Biochemist: The target is a bacterial TetR family transcriptional regulator: MGVLADTARTRLQQAAVDLFGERGFDSTTAAEIAARAGVTERTFFRHFADKREVLFDGQAVLLEALLAAIDDIPPDAPPLGTLFRAFRSVCPLLDANRPFSEPRQAVISATPALQERELAKTAALAAALAQALRARGVPDDRAAFAAQIGMAVFAHVTVDWLEKSEPGLTDRLDRAEQDLKTLL

The starting nanobody, numbered sequentially along its chain, is: QVQLVESGGGLVQAGGSLRLSCAASGFDDFLYRMGWYRQAPGKEREFVAAISVIFGNTYYADSVKGRFTISRDNAKNTVYLQMNSLKPEDTAVYYCAVRVIVVGGVFERVDYWGQGTQVTVSS

Folding the sequences together gives this model.
């Protein structure tokens, strides 16, 4: 058991994903999620602004890990290579979260409003990565370009990985980086 | 589940050296930062040194730069603080701290703390 694996917050998140899969996103209320998680609706709203946000909470912590990885890489490393090193460094974290991420992705894929939210979050991550590259001295246009390419590849690889059992995420990232080079 | 065990504290004369260690066990989560903090009597707990688990970069408080060295044994999840040229001002309880990301739906950052080990530097 991780120390916080059985918190009200994590029980709410698991309950939400389960109910969304069972009944659909639109047919599930915050009250129902709270009841399934064994907490009050007031407790739900203490953690999340609405039922949608249950699926998108925690991306700031993932970004923090990515930015910490980038900060540790020598500043003269190539920008896109820097991003792939950072992506590989968080693969163990993504592997551990796969049992939640698979059903989460299925719910998002079935729900247009959540797909729009997912795209906005992906764009925000790309912008944050571009800013991290700029802070390391990468020119604005090159930083934006590298971040957009890197994030597009990372998102694609992650979704494909969640749909299939093999190969593992690290192997998929390595192959994708190699494929990117051949497309140039 | 997560346990942090500090050792290596004690009494030493000014100018002397001590080596602290912190053995971390019980991790099945993503560990990405380990470090040391200290608290002198009547003062707030303050940062001393940290090491990034991902690529090994080290960070130090200004007051200890050049005198203290943090290092890590990856195989054992053990972090060390080599303290040289000790001063009476270094007298404090030294706490090991680790930063992990816990998985259980969403990602959550959690900090764990050791019980502390006393370092006393006499004049």
């Amino acid at each position: 058991m991780g120390v916080l694996a059985d918190t009200a917050r994590t029980r709410l998140q698991q309950a939400a994903v389960d109910l969304f899969g069972e009944r659909g996103f639109d047919s599930t209320t915050a009250a129902e999620i709270a009841a399934r998680a064994g907490v009050t609706e007031r407790t739900f709203f203490r953690h999340f602004a609405d039922k949608r946000e249950v699926l998108f909470d925690g991306q700031a912590v993932l970004l923090e890990a990515l930015l910490a990885a980038i900060d540790d890489i020598p500043p003269d490393a190539p920008p896109l290579g820097t991003l792939f090193r950072a992506f590989r460094s968080v693969c163990p974290l993504l592997d551990a979260n796969r049992p939640f991420s698979e059903p989460r992705q299925a719910v998002i894929s079935a729900t247009p409003a959540l797909q729009e939210r997912e795209l906005a979050k992906t764009a925000a991550l790309a912008a944050a990565l571009a800013q991290a590259l700029r802070a390391r001295g990468v020119p604005d246009d090159r930083a934006a370009f590298a971040a957009q390419i890197g994030m597009a590849v990372f998102a694609h690889v992650t979704v494909d990985w969640l749909e299939k059992s093999e190969p593992g995420l690290t192997d998929r990232l390595d192959r994708a980086e190699q494929d990117l080079k051949t497309l140039l | 589940q997560v346990q942090l065990v500090e050792s290596g504290g004690g009494l030493v004369q000014a100018g002397g050296s001590l080596r602290l260690s912190c053995a971390a066990s019980g991790f099945d989560d993503f560990l990405y930062r380990m470090g040391w903090y200290r608290q002198a009597p009547g003062k707030e707990r303050e940062f001393v040194a940290a090491i990034s688990v991902i690529f090994g970069n080290t960070y130090y408080a200004d007051s200890v730069k050049g005198r203290f060295t943090i290092s890590r044994d990856n195989a054992k999840n053990t972090v060390y603080l080599q303290m040289n040229s000790l001063k009476p001002e270094d007298t404090a309880v030294y706490y090991c701290a680790v930063r992990v990301i816990v998985v259980g739906g969403v990602f959550e950052r959690v900090d764990y703390w050791g019980q502390g080990t006393q370092v006393t530097v006499s004049s």

Structural biologist: All structures and binding outcomes here are computed predictions, not laboratory measurements.

Biochemist: What does Phe55Gln do in the binder's CDR2?

Structural biologist: It lowers predicted affinity, so the starting design remains the current lead. Phe55 rests against target Ala69 and Asp72, whereas the glutamine variant cannot be placed reliably. Losing the ring's packing may be the cause.

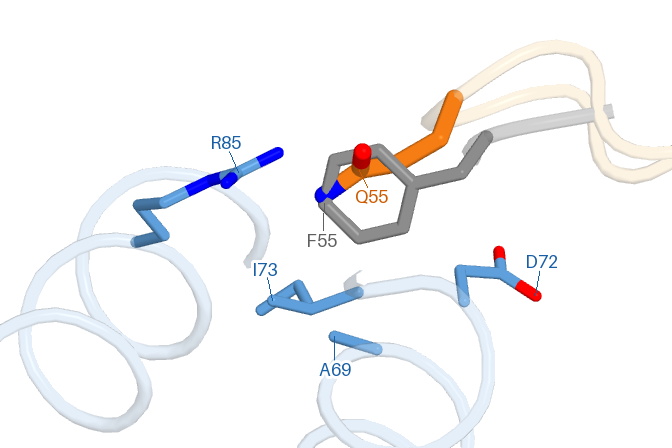
Phe55Gln, with the old side chain gray, the new one orange, and target Ala69, Asp72, Ile73 and Arg85 blue. In every panel, a dashed line is a polar contact in that particular model; a bond that most other predictions lack is treated as absent in the text.

Biochemist: And Ile54Gln, next door?

Structural biologist: The calculation favors it, and it becomes the current lead. Isoleucine only grazes target Ser89, while glutamine packs against it and hydrogen-bonds to its backbone. Binder Tyr32 also gains contact with target Ala68, and binder Arg33 forms a salt bridge with target Asp72, so the benefit may be partly indirect.

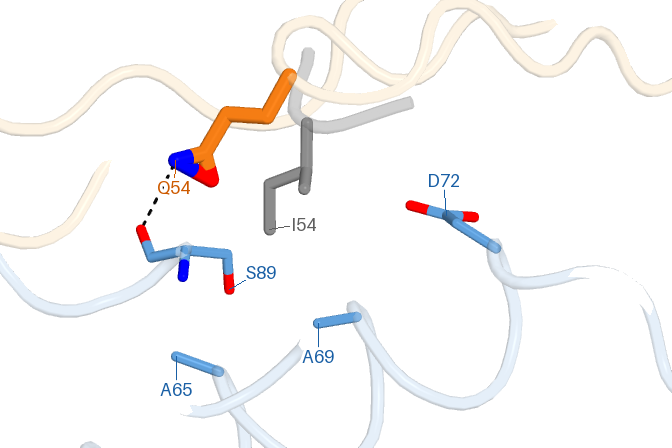
Ile54Gln with target Ala65, Ala69, Asp72 and Ser89.

Biochemist: How does Asn57Tyr fare in the same loop?

Structural biologist: By the model, this variant is far less likely to bind. Asn57 lies against target Asp72 and hydrogen-bonds to its backbone. With tyrosine, no dependable arrangement emerges, perhaps because the ring is too bulky.

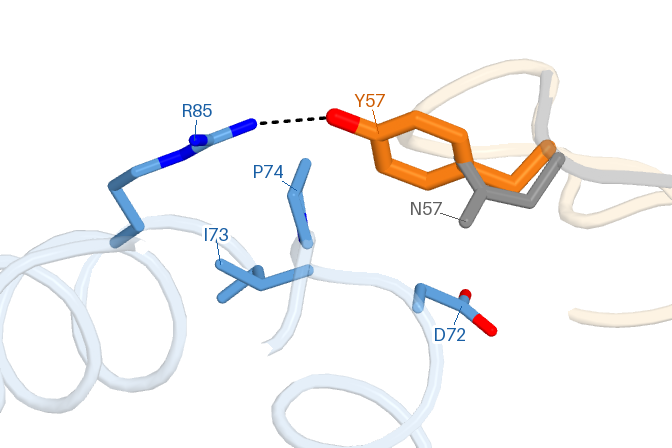
Asn57Tyr with target Asp72, Ile73, Pro74 and Arg85.

Biochemist: What about Phe55Glu?

Structural biologist: Predicted affinity is much lower. In the current lead, Phe55 touches target Ala69, Asp72, Ile73 and Ser89. Glutamate keeps only Asp72 of these, though it adds a salt bridge to target Arg85, and binder Tyr32 hydrogen-bonds to target Glu64. Both polar replacements suggest that this patch prefers a broad hydrophobic surface.

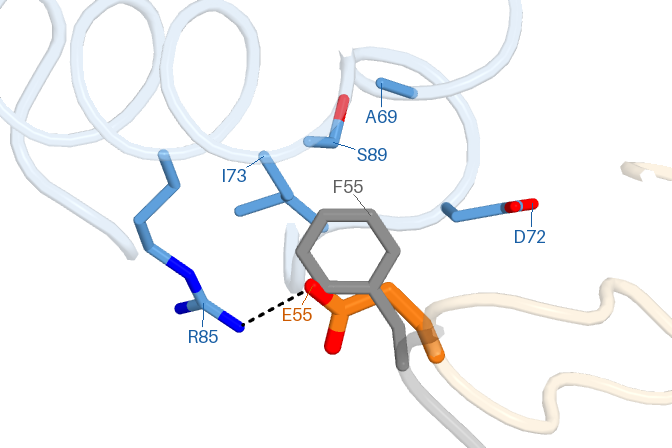
Phe55Glu with target Ala69, Asp72, Ile73, Arg85 and Ser89.

Biochemist: In CDR1, what comes of Asp29Glu?

Structural biologist: Predicted affinity is about the same, and the substitution is not kept. Aspartate has no consistent partner, and the longer glutamate merely brushes target Met1 and Gly2.

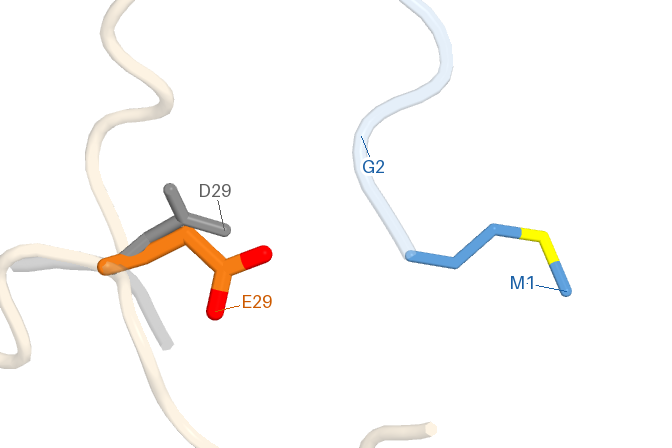
Asp29Glu with target Met1 and Gly2.

Biochemist: And Tyr59Phe in CDR2?

Structural biologist: The calculation disfavors it. Tyrosine hydrogen-bonds to target Asp72. Phenylalanine still touches that residue but lacks the hydroxyl, so the bond appears to matter.

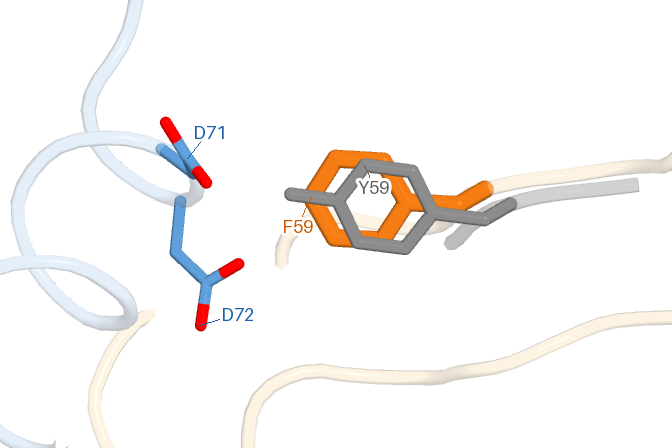
Tyr59Phe with target Asp71 and Asp72.

Biochemist: What happens with Val106Pro in CDR3?

Structural biologist: This variant is more likely to bind, by the model, and becomes the current lead, retaining Gln54. Valine contacts target Arg9 and Gln13, with a backbone hydrogen bond to the latter. Proline gives up that bond and sits against target Gln13 and Phe100.

Elsewhere, binder Arg33 gains a hydrogen bond to the backbone of target Ala68, the binder's Gly104 backbone bonds to target Asn97, and binder Phe107 reaches target Gly58. Proline restricts the backbone and may hold the loop in a suitable shape.

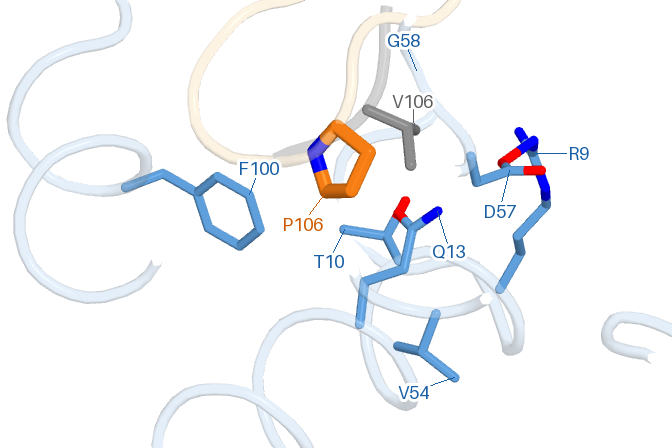
Val106Pro with target Arg9, Gln13, Gly58 and Phe100.

Biochemist: How about Arg33Val in CDR1?

Structural biologist: It is strongly disfavored by the calculation. Arginine bonds to the target's Ala68 backbone and pairs with its Asp72, while the short, uncharged valine holds no lasting contact. A new hydrogen bond from binder Tyr32 to target Glu64 evidently does not compensate.

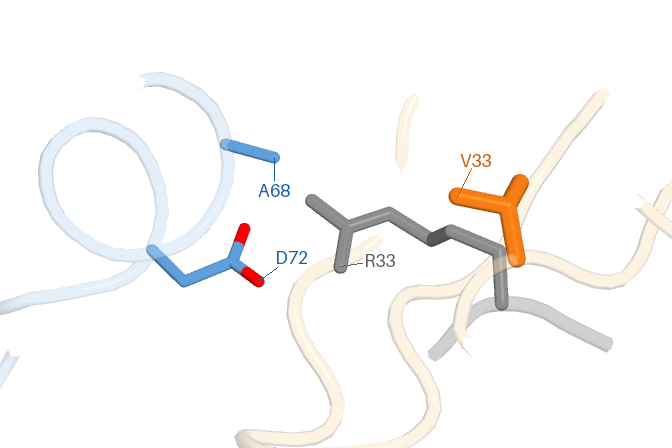
Arg33Val with target Ala68 and Asp72.

Biochemist: And its neighbor, Tyr32Arg?

Structural biologist: Predicted affinity is far lower. Tyr32 leans on target Ala68, and the arginine variant has no trustworthy placement. A flexible, charged chain may cover alanine's methyl group less well than a ring does.

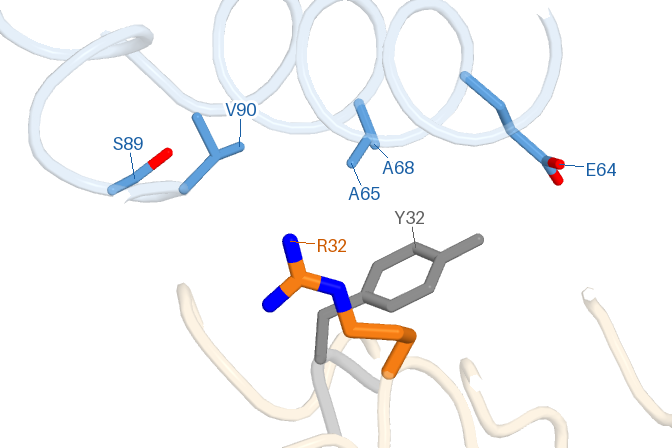
Tyr32Arg with target Glu64, Ala65 and Ala68.

Biochemist: What does Tyr112Thr do at the end of CDR3?

Structural biologist: The calculation has no real preference, so tyrosine stays. It touches target Gly2, while threonine finds no regular partner. That contact with the target's N-terminus seems dispensable.

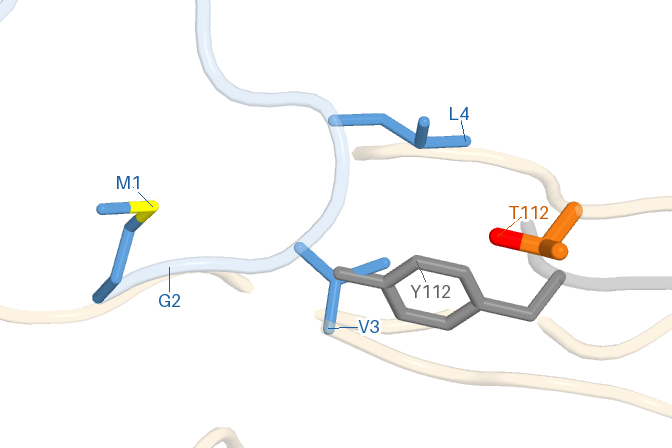
Tyr112Thr with target Met1, Gly2, Val3 and Leu4.

Biochemist: And Val103Leu, within that loop?

Structural biologist: The model makes binding much less likely. Valine touches target Ala96, and leucine reaches target Leu93 as well. However, the hydrogen bonds from binder Arg33 to target Ala68 and from binder Gly104 to target Asn97 disappear. The larger side chain may shift how the binder sits.

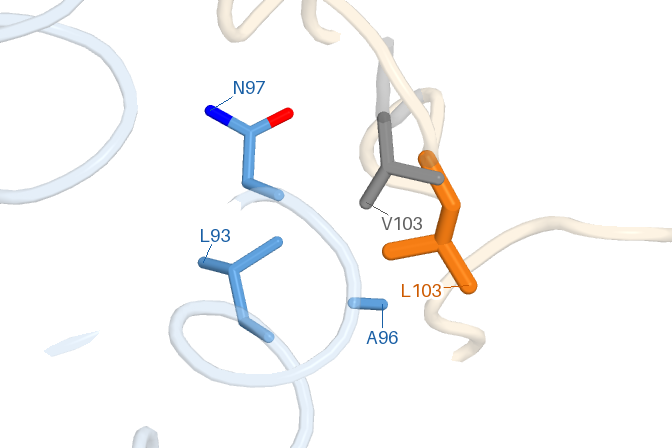
Val103Leu with target Leu93, Ala96 and Asn97.

Biochemist: Back in CDR2, what about Asn57Val?

Structural biologist: Predicted affinity is higher, so Val57 joins Gln54 and Pro106 in the current lead. Valine keeps the packing against target Asp72 but loses asparagine's hydrogen bond to its backbone, so contacts alone don't explain the gain. Given the tyrosine result, compact size may matter more here than polarity.

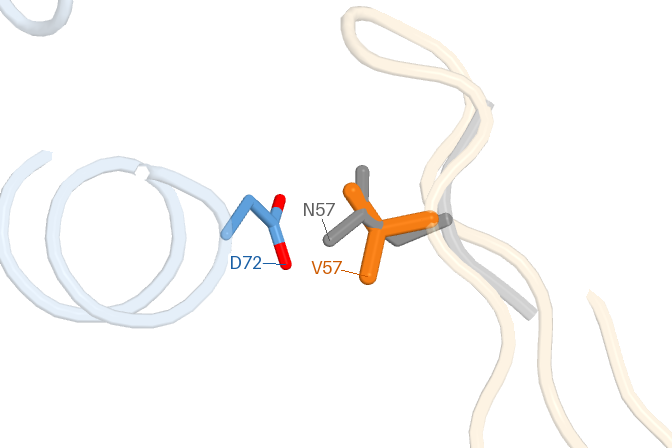
Asn57Val with target Asp72.

Biochemist: How does Arg33Glu fare?

Structural biologist: The calculation heavily disfavors it. Arginine's links to target Ala68 and Asp72 vanish, and glutamate forms no stable replacement. It is shorter, and the aspartate probably repels it.

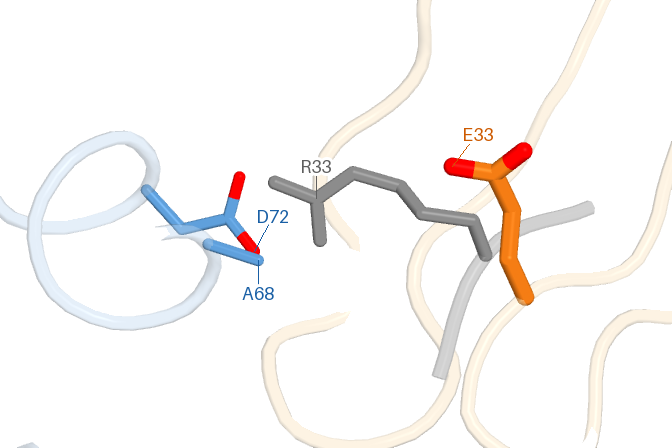
Arg33Glu with target Ala68 and Asp72.

Biochemist: And Phe107Tyr in CDR3?

Structural biologist: Binding is about equally likely, by the model, and phenylalanine stays. Either ring nestles among target Gly58, Val61, Leu62, Leu93, Leu94 and Asn97. This largely hydrophobic site seems to tolerate the hydroxyl without benefiting from it.

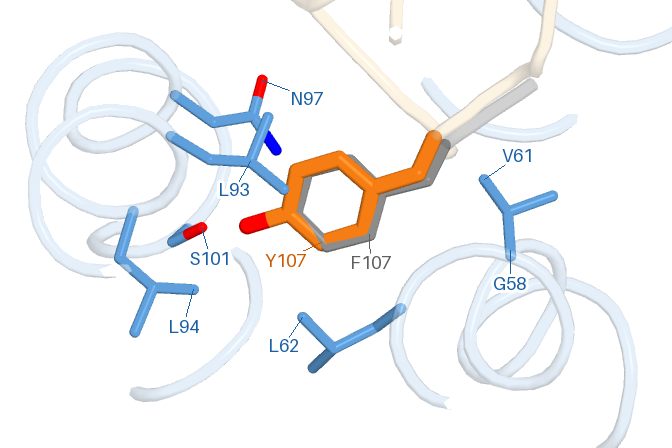
Phe107Tyr with target Gly58, Val61, Leu62, Leu93, Leu94 and Asn97.

Biochemist: What is the effect of Ser52Ile in CDR2?

Structural biologist: Predicted affinity is sharply lower. Serine hydrogen-bonds to target Asp72, while the isoleucine variant's position on the target is uncertain. Isoleucine has no hydroxyl to offer and may also crowd the site.

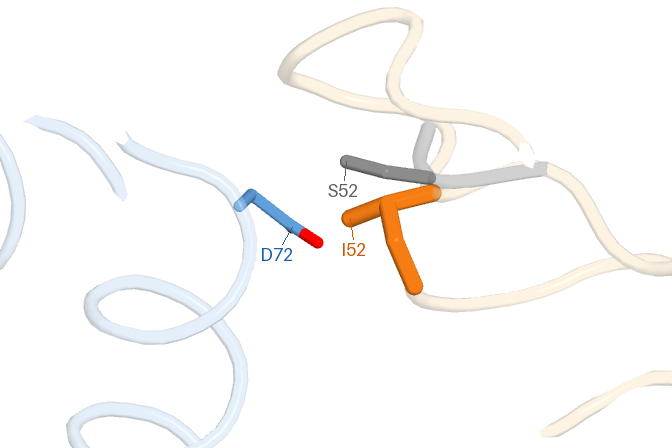
Ser52Ile, with the variant laid onto the earlier design's pose, and target Asp72.

Biochemist: What about Arg33Ile?

Structural biologist: This variant is far less likely to bind, by the model. No reliable complex emerges, and isoleucine cannot reproduce arginine's bonds to target Ala68 and Asp72. Together with valine and glutamate, it points to a need for reach and positive charge.

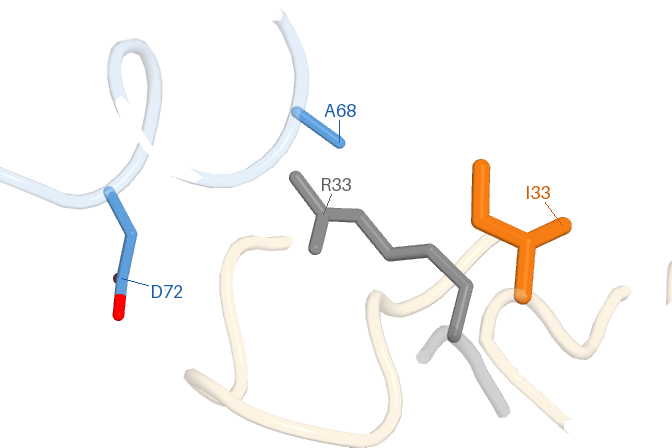
Arg33Ile with target Ala68 and Asp72.

Biochemist: And Ser52Gly?

Structural biologist: The calculation strongly disfavors it. Serine's hydrogen bond to target Asp72 gives way to a glancing touch. Binder Arg33 loses its bonds to target Ala68 and Asp72, pairing with Asp71 instead, and binder Phe30 leaves target Pro92, although the binder's Gln54 backbone gains a bond to Asp72. Since both larger and smaller replacements fare badly, serine's hydroxyl probably helps organize this network.

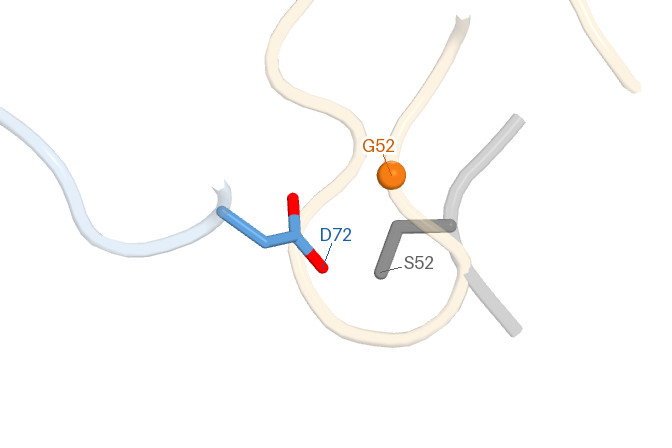
Ser52Gly with target Asp72.

Biochemist: What does Arg99Ala do in CDR3?

Structural biologist: It gives much lower predicted affinity. Arg99 only skims target Glu64, yet the alanine variant cannot be positioned with confidence. So faint a contact doesn't explain the loss; arginine may support the loop's shape or complement the target's negative charge.

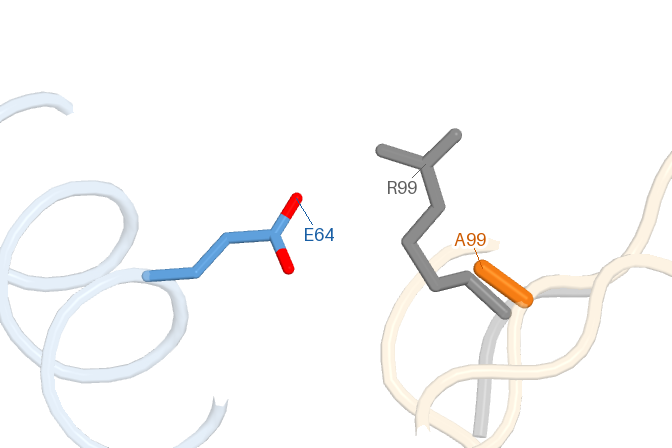
Arg99Ala with target Glu64.

Biochemist: Which design comes out best overall?

Structural biologist: The one carrying Ile54Gln, Asn57Val and Val106Pro. Its predicted affinity is far higher than the starting design's, and its interface is modelled with confidence. Its sequence is: QVQLVESGGGLVQAGGSLRLSCAASGFDDFLYRMGWYRQAPGKEREFVAAISVQFGVTYYADSVKGRFTISRDNAKNTVYLQMNSLKPEDTAVYYCAVRVIVVGGPFERVDYWGQGTQVTVSS

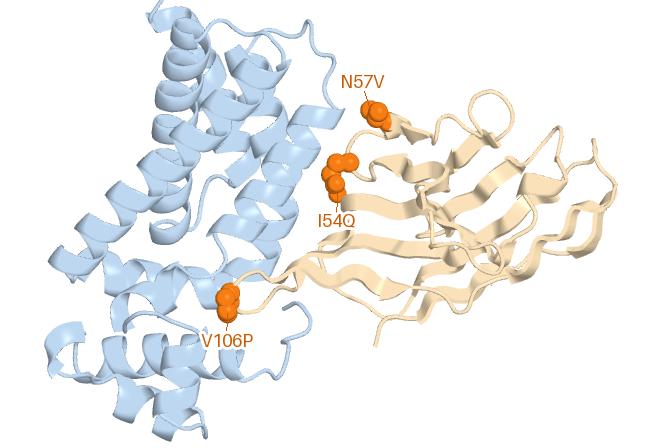
The final complex, with the target pale blue, the binder pale orange and side chains that differ from the start as orange spheres.

Biochemist: So what does this target want from a binder?

Structural biologist: The predictions favor a polar network around target Asp72: a long, positive arginine at binder position 33 and hydroxyls from Ser52 and Tyr59. Nearby on the binder, they favor rings at 32 and 55, glutamine at 54 against target Ser89, and a compact valine at 57.

In CDR3, they favor proline at 106, valine at 103 and arginine at 99. Either phenylalanine or tyrosine at 107 suits the hydrophobic patch formed by the target's helical Val61, Leu62, Leu93 and Leu94.

On the binder side, the calculation is indifferent to the substitutions tried at 29 and 112. It argues against removing the hydrogen-bonding groups at 33, 52 and 59, putting glutamine or glutamate at 55 or arginine at 32, trimming Arg99, and adding bulk at 57 or 103.